Researcher: The target is a Nudix hydrolase domain-containing protein from Haloarculaceae, with this sequence: MGRRTLVLVVREDGRFDCRVAHWGVDADPFAQSRPLGSAWSAATVRELLDATFEQVLVCDGSVRRYCVCWLDPRLADPGDVALARTDDPAALRAWWVEEKSRACEAVRSGAAETVRAELLAALRERTDAVHLPDDAPFLRGAR

The starting minibinder is: NIFMTDEDIARSVLRLMKDNGVKDVEFRKKVITSVFEKYLEKGRSDFTIEELEKIFIDGMKEVKKKNKDKAKIVDNLIEALKKHKEYLQ

The predicted pose of the binder on its target:
């Protein structure tokens, strides 16, 4: 059960056909994915999205790739994720693993209150487009 | 041997719970925290599959002891883990 990619196929009506790809998706996410559900609302997708996914692909005539970055340095809230757009997911993931490891250690040493904010700021400096699920342009549908 | 980061441990426990119908966010946090504490007690990051299984089970058993109303849910998670070792990889 390696890492998972959430594939969001945007329908003409703005709802999502959702697929899950297992393992590293490197060639064709549609060939490497299985249906999860059809015609889901943005609100349903926001509730589904969490740290069990490594990447999100948004397919709306083109394909956009985001790394899912688990912001909660206490590792207790898996819904606390950021979506970081990237053309090089392996490089971003390698960097994130090191940043997150330091953040988790800092929290265990008692520096809890600012660590999450610093992680998010570092991510925003590293990549051009970082969205929280509530802010993501492709998820701004009705609740 | 398998090397797992802090995030890998937490993610694997979370995936086990999601796949087995555990939706209660606060309970998920309790299970993740308990397994993570058992992992940290070992003081290392590489394990056999059997050692990781025991770490997960020990953490889940602690949750069971402290949350009797969830005992059946925990038993189901332990059974699922024993049947599906891929969560440990």

Modeller: The structures and binding effects described here may be plausible, but all are computed rather than measured.

Researcher: The first step makes V25→K and F36→L, both in the binder's second helix. What happens?

Modeller: The pair is predicted to bind better and becomes the running best. F36 only grazes the target's R108, whereas L36 rests against the target's L75, a natural hydrophobic partner. Position 25 has no lasting target contact before or after, and the binder's E7 stops packing against target K100. The leucine pairing may explain the gain, but neither substitution is tested alone.

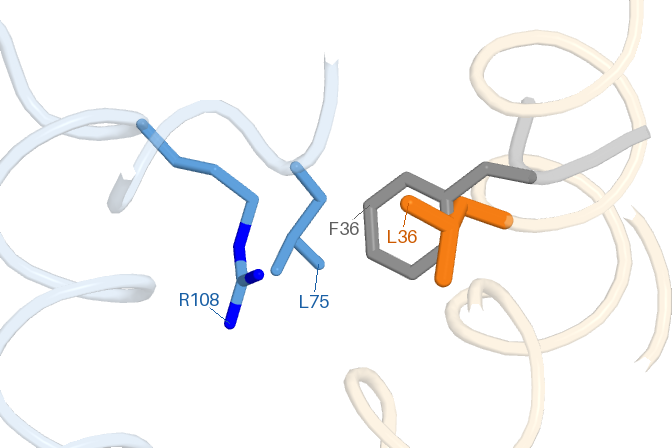
F36→L beside target L75 and R108, with the old side chain in gray, the new one in orange and target residues in blue. The close-ups each come from a single predicted structure, whose polar contacts are dashed; only those that persist from model to model count as bonds in the text.

Researcher: What about A10→L, in the first helix?

Modeller: It is predicted to bind far worse. A10 sits against the target's W70 and L75, and with leucine there the binder cannot be placed reliably. The likely reason is that a space suited to a methyl group cannot take a much larger side chain.

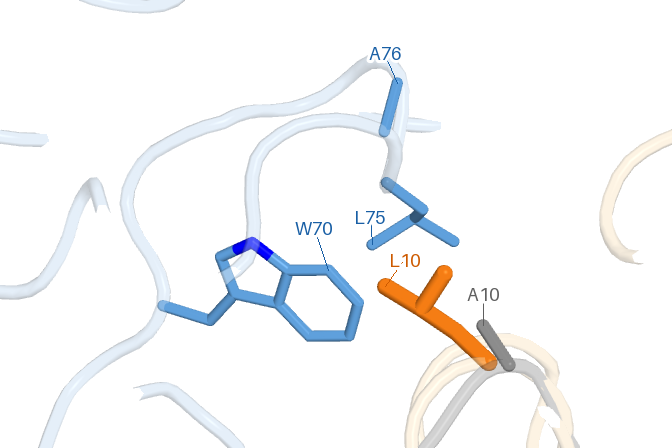
A10→L laid onto the earlier design's pose, with target W70, L75 and A76.

Researcher: And A10→L together with R28→E, in the second helix?

Modeller: This also underperforms badly in silico. The binder's R28 has no stable target contact to lose, and again no trustworthy binding arrangement emerges. Reversing that charge does not make up for replacing the alanine next to target W70 and L75.

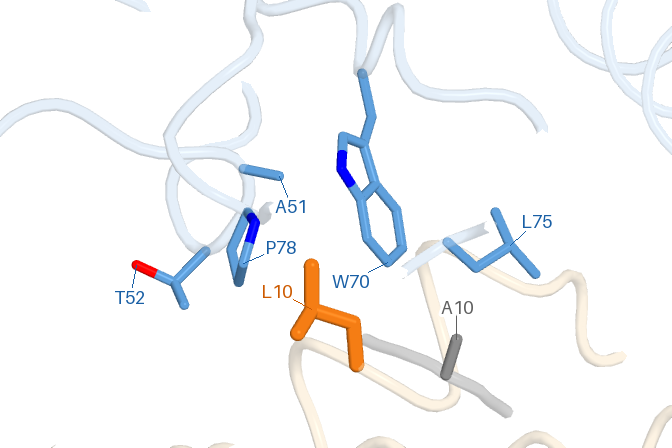
A10→L with target A51, T52, W70, L75 and P78.

Researcher: How does K29→D in the second helix fare, combined with E86→F in a loop?

Modeller: The step is predicted to be harmless, but brings no gain and is not kept. Aspartate preserves the contact with target A76 and removes a positive charge near target R74. F86 gives up a faint contact with target M1. Any relief from charge repulsion seems either small or offset by the other substitution.

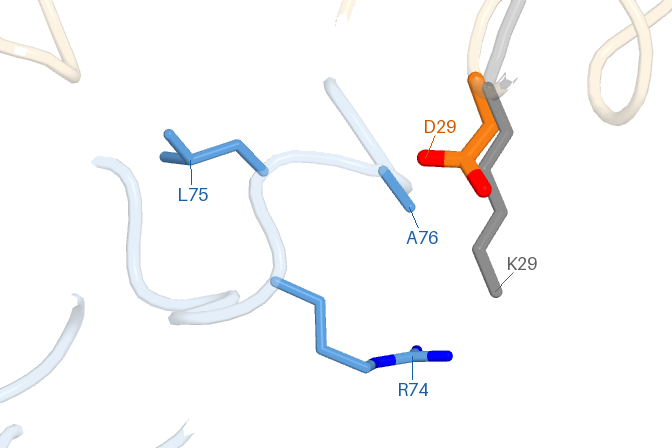
K29→D near target R74, L75 and A76.

Researcher: What do two tyrosines in the first helix do, D6→Y and R11→Y?

Modeller: They make a poorer predicted binder. Position 6 trades a salt bridge with target R108 for packing against target L75 and C104. Position 11 moves its hydrogen bond from the backbone of target A51 to that of G2, and the ring lies against target M1, R3 and T52. These new contacts apparently do not repay the cost, which cannot be assigned to either tyrosine alone.

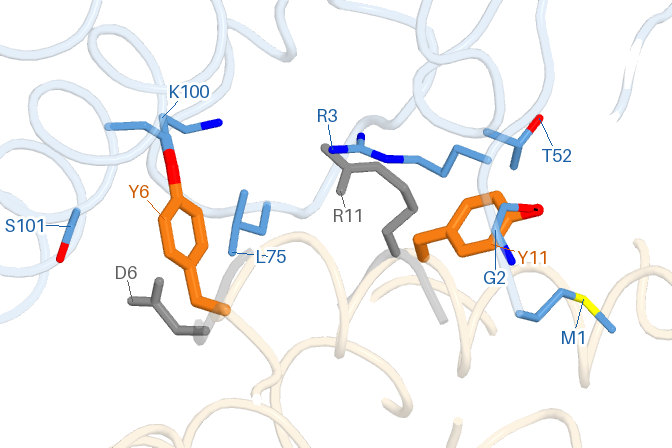
R11→Y and D6→Y with target M1, G2, R3, T52, L75, K100 and S101.

Researcher: Next come T5→E, in a loop, and K61→E, in the third helix.

Modeller: Predicted binding is about the same, so the running best stands. E5 only brushes the target's V97 and S101, and position 61 does not engage the target with either side chain. Both appear too peripheral for these charges to matter.

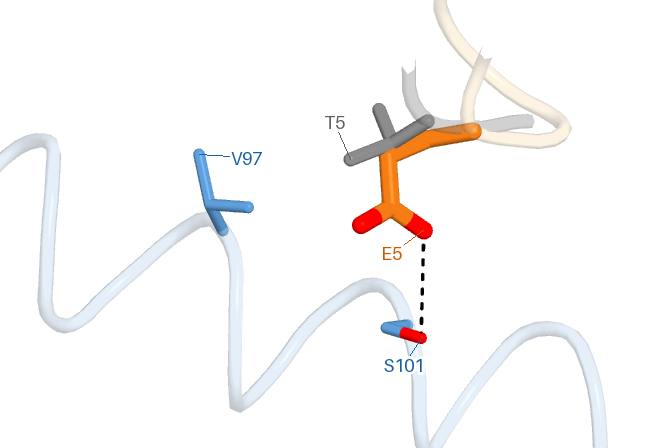
T5→E beside target V97 and S101.

Researcher: What if D6→K and E7→M replace two acids in the first helix?

Modeller: The calculation disfavors that. The binder's D6 and E7 form salt bridges with target R108 and K100, respectively. K6 instead puts a positive charge beside that arginine. M7 touches target K100 but cannot pair with its charge, and it loses the glutamate's packing against target W70 and L75. Either substitution could be responsible.

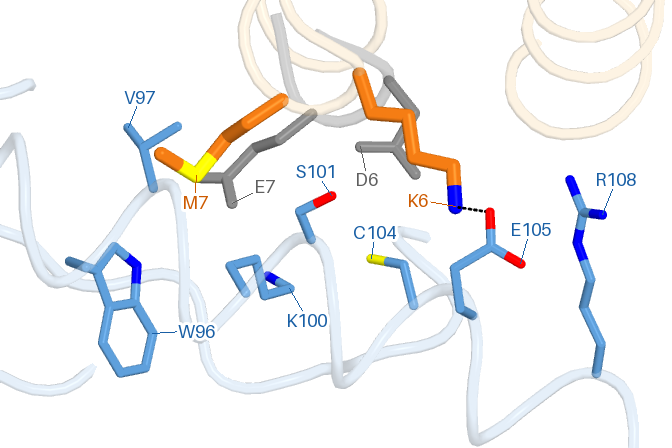
E7→M and D6→K with the target stretch from W96 to R108, including K100.

Researcher: And R15→E alone, further along that helix?

Modeller: It is predicted to be helpful and is carried forward. R15 lies against target M1 and R4, placing two positive charges together. E15 lies against target M1 and T52 instead. Meanwhile, the binder's D19 gains a salt bridge with target R4, and its K18 gains packing against target T52. Easing the repulsion between arginines is a plausible cause.

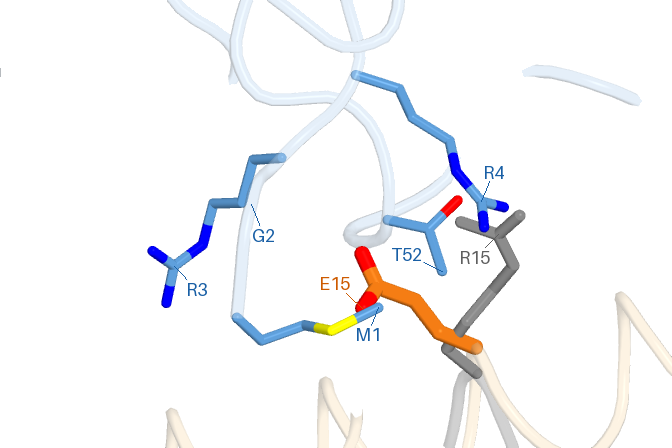
R15→E with target M1, G2, R3, R4 and T52.

Researcher: The next step pairs L14→Y with E15→R, which puts the arginine back.

Modeller: This outperforms the running best in silico and replaces it. Y14 keeps the leucine's contact with target P78, while also resting against target D50 and hydrogen bonding to it. Tyrosine suits such a spot, offering a ring to the proline and a hydroxyl to the acid. R15 is again near target R4, but now forms a salt bridge with target E54 and a hydrogen bond to the backbone of target T52. The binder's K18 loses its contacts with that threonine. Since glutamate was preferred at position 15 just before, tyrosine may drive the gain, though it is not isolated.

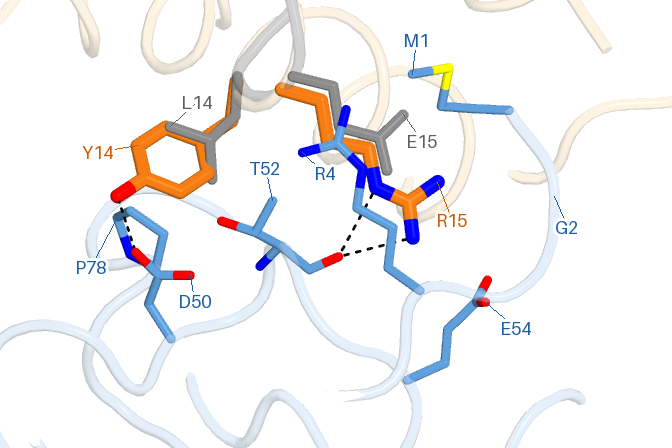
E15→R and L14→Y with target M1, G2, R4, D50, T52, E54 and P78.

Researcher: How about K29→R, which keeps the charge?

Modeller: It is a far poorer predicted binder. R29 retains the contact with target A76 and adds a salt bridge with target D77, but the binder's R15 loses its bridge to target E54 and its packing against target R4. The larger head group may shift the binder, although the contacts do not account for so large a drop.

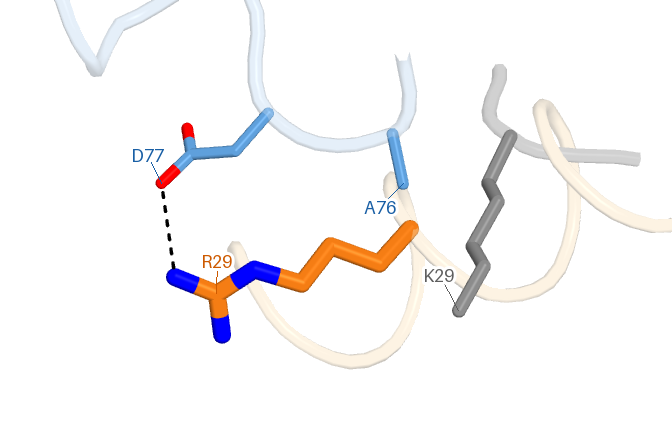
K29→R beside target A76 and D77.

Researcher: What follows from K18→Q in the first helix and L36→M in the second?

Modeller: They are predicted to be harmful. K18 makes a salt bridge with target D50 and a hydrogen bond to the backbone of target L48, while neutral Q18 scarcely reaches that aspartate. Position 36 only skims target L75 either way. The lost lysine interactions are therefore the likelier cause.

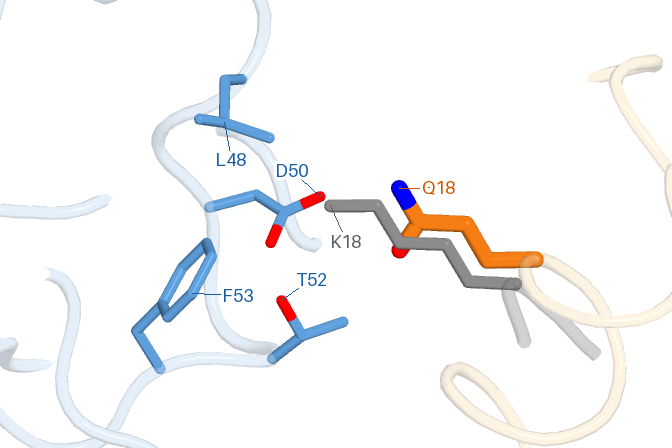
K18→Q with target L48, D50, T52 and F53.

Researcher: And A10→V?

Modeller: It is strongly disfavored by the calculation. Valine still meets target W70 and L75, but the binder's R15 loses its bonds to target T52 and E54, and its D19 loses the bridge to target R4. This suggests that even a modest branched side chain pushes the helix out of position, in line with the leucine results.

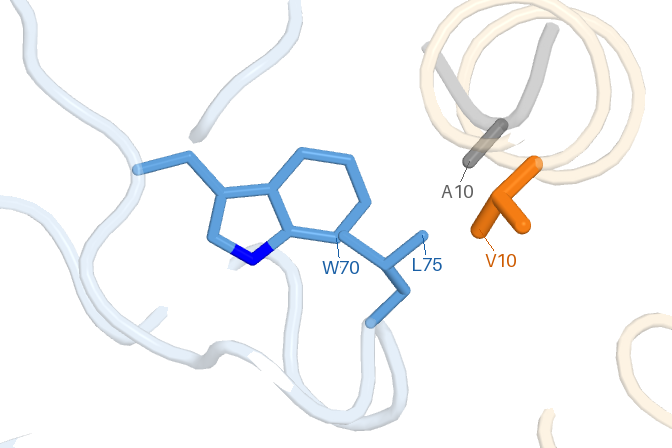
A10→V beside target W70 and L75.

Researcher: What does R11→I do, one position along?

Modeller: It gives a better predicted binder and a new running best. R11 hydrogen bonds to the backbone of target A51 but sits near the like charge of target R93. I11 nestles among target M1, A51, T52, W70 and P78, a largely nonpolar patch that probably suits a compact hydrophobic residue. The binder's second helix also engages: K25 forms a salt bridge with target D77, K29 leans on the same residue, and I32 meets target A76. The binder's A10 loosens its contact with target W70 and L75.

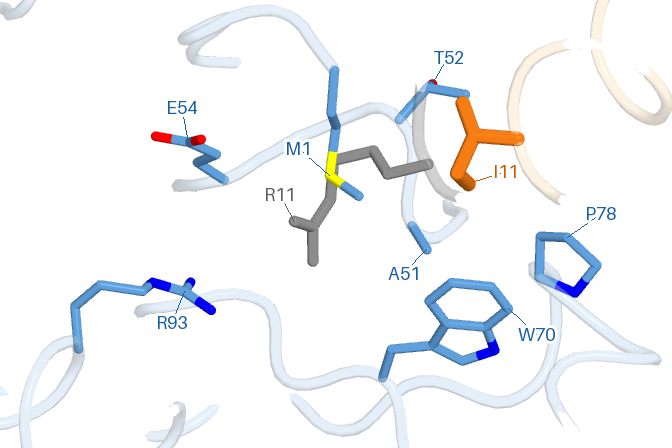
R11→I with target M1, A51, T52, E54, W70, P78 and R93.

Researcher: What about D6→A with A10→S?

Modeller: The pair is predicted to be harmless, and the running best is unchanged. A6 cannot form the salt bridge with target R108, and the binder's E7 also loses its bridge to target K100. S10 fits against target W70 and L75 and hydrogen bonds to the latter's backbone. Serine seems small enough for this site, though gains and losses could be cancelling.

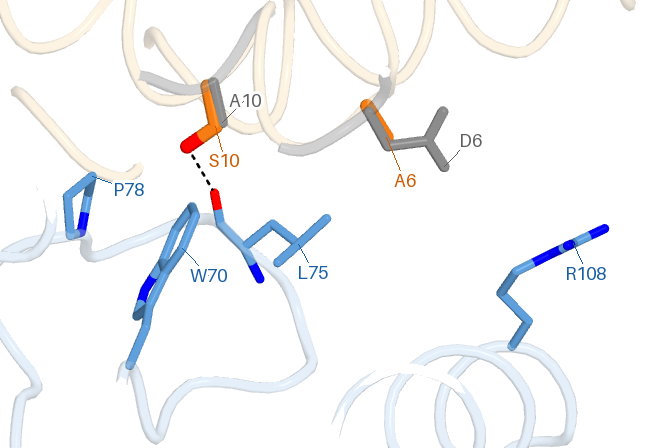
A10→S and D6→A with target W70, L75, P78 and R108.

Researcher: How do I11→L and K29→Y compare?

Modeller: That variant is predicted to bind worse. L11 keeps target A51, W70 and P78 but no longer reaches M1 or T52. Y29 keeps target A76 but lets go of D77. Isoleucine's branching may fit better, or tyrosine may be too bulky at position 29, and this step cannot separate the two.

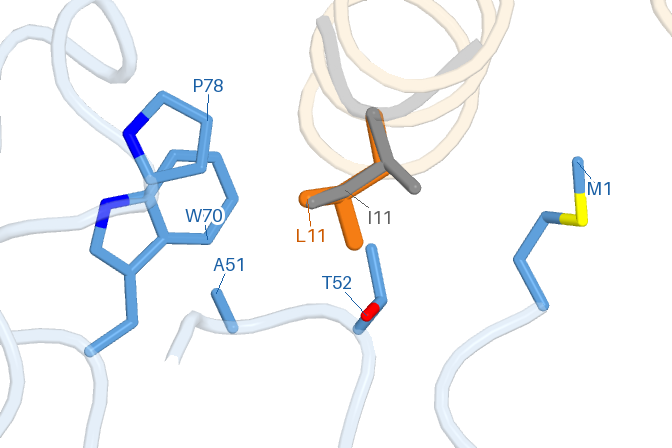
I11→L with target M1, A51, T52, W70 and P78.

Researcher: And D6→K combined with V74→I, in the fourth helix?

Modeller: It performs about equally in silico and is not kept. Position 74 makes no regular target contact with either residue. K6 lies against target L75, and the salt bridges to target R108 and K100 both disappear. Those bridges thus look dispensable in this design, hinting that the earlier cost of D6→K with E7→M owes more to the methionine, although the background differs.

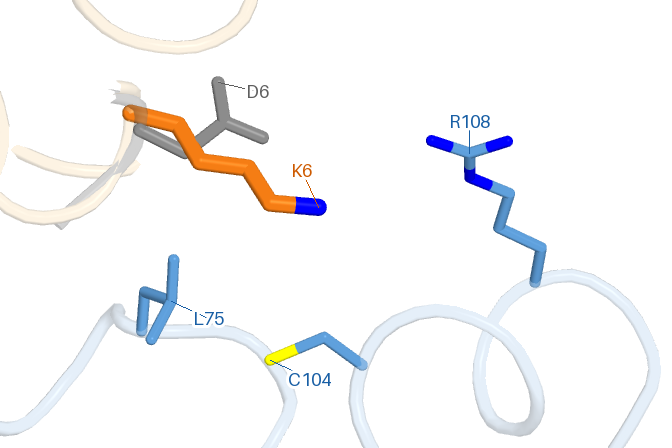
D6→K near target L75, C104 and R108.

Researcher: Which design is best overall?

Modeller: The one carrying R11→I, L14→Y, V25→K and F36→L, with position 15 back at arginine. It is predicted to bind far better than the start, and its interface is modelled with confidence. Its sequence is: NIFMTDEDIAISVYRLMKDNGVKDKEFRKKVITSVLEKYLEKGRSDFTIEELEKIFIDGMKEVKKKNKDKAKIVDNLIEALKKHKEYLQ

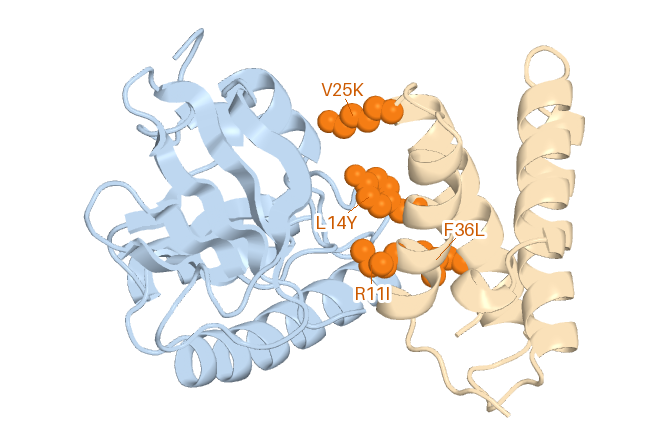
The final complex, with the target in pale blue, the binder in pale orange and side chains that differ from the start as orange spheres.

Researcher: So what does this target want from a binder?

Modeller: The predictions favor a first helix with isoleucine at position 11, in the patch around target W70 and P78, and with tyrosine at 14 and lysine at 18 both engaging target D50. They favor keeping position 10 small, as alanine or serine. The binder's E7 seems useful more for its packing against target W70 and L75 than for its salt bridge, while position 6 can take alanine or lysine. Position 15 may depend on its neighbors: glutamate is preferred beside L14 but is untested beside Y14.

On the second helix, the favored design sets K25, K29 and I32 against the target loop from A76 to P78. The predictions argue most strongly against leucine or valine at position 10 and arginine at 29. Even a conservative substitution that adds a salt bridge can lower predicted binding, so each needs judging across the whole interface.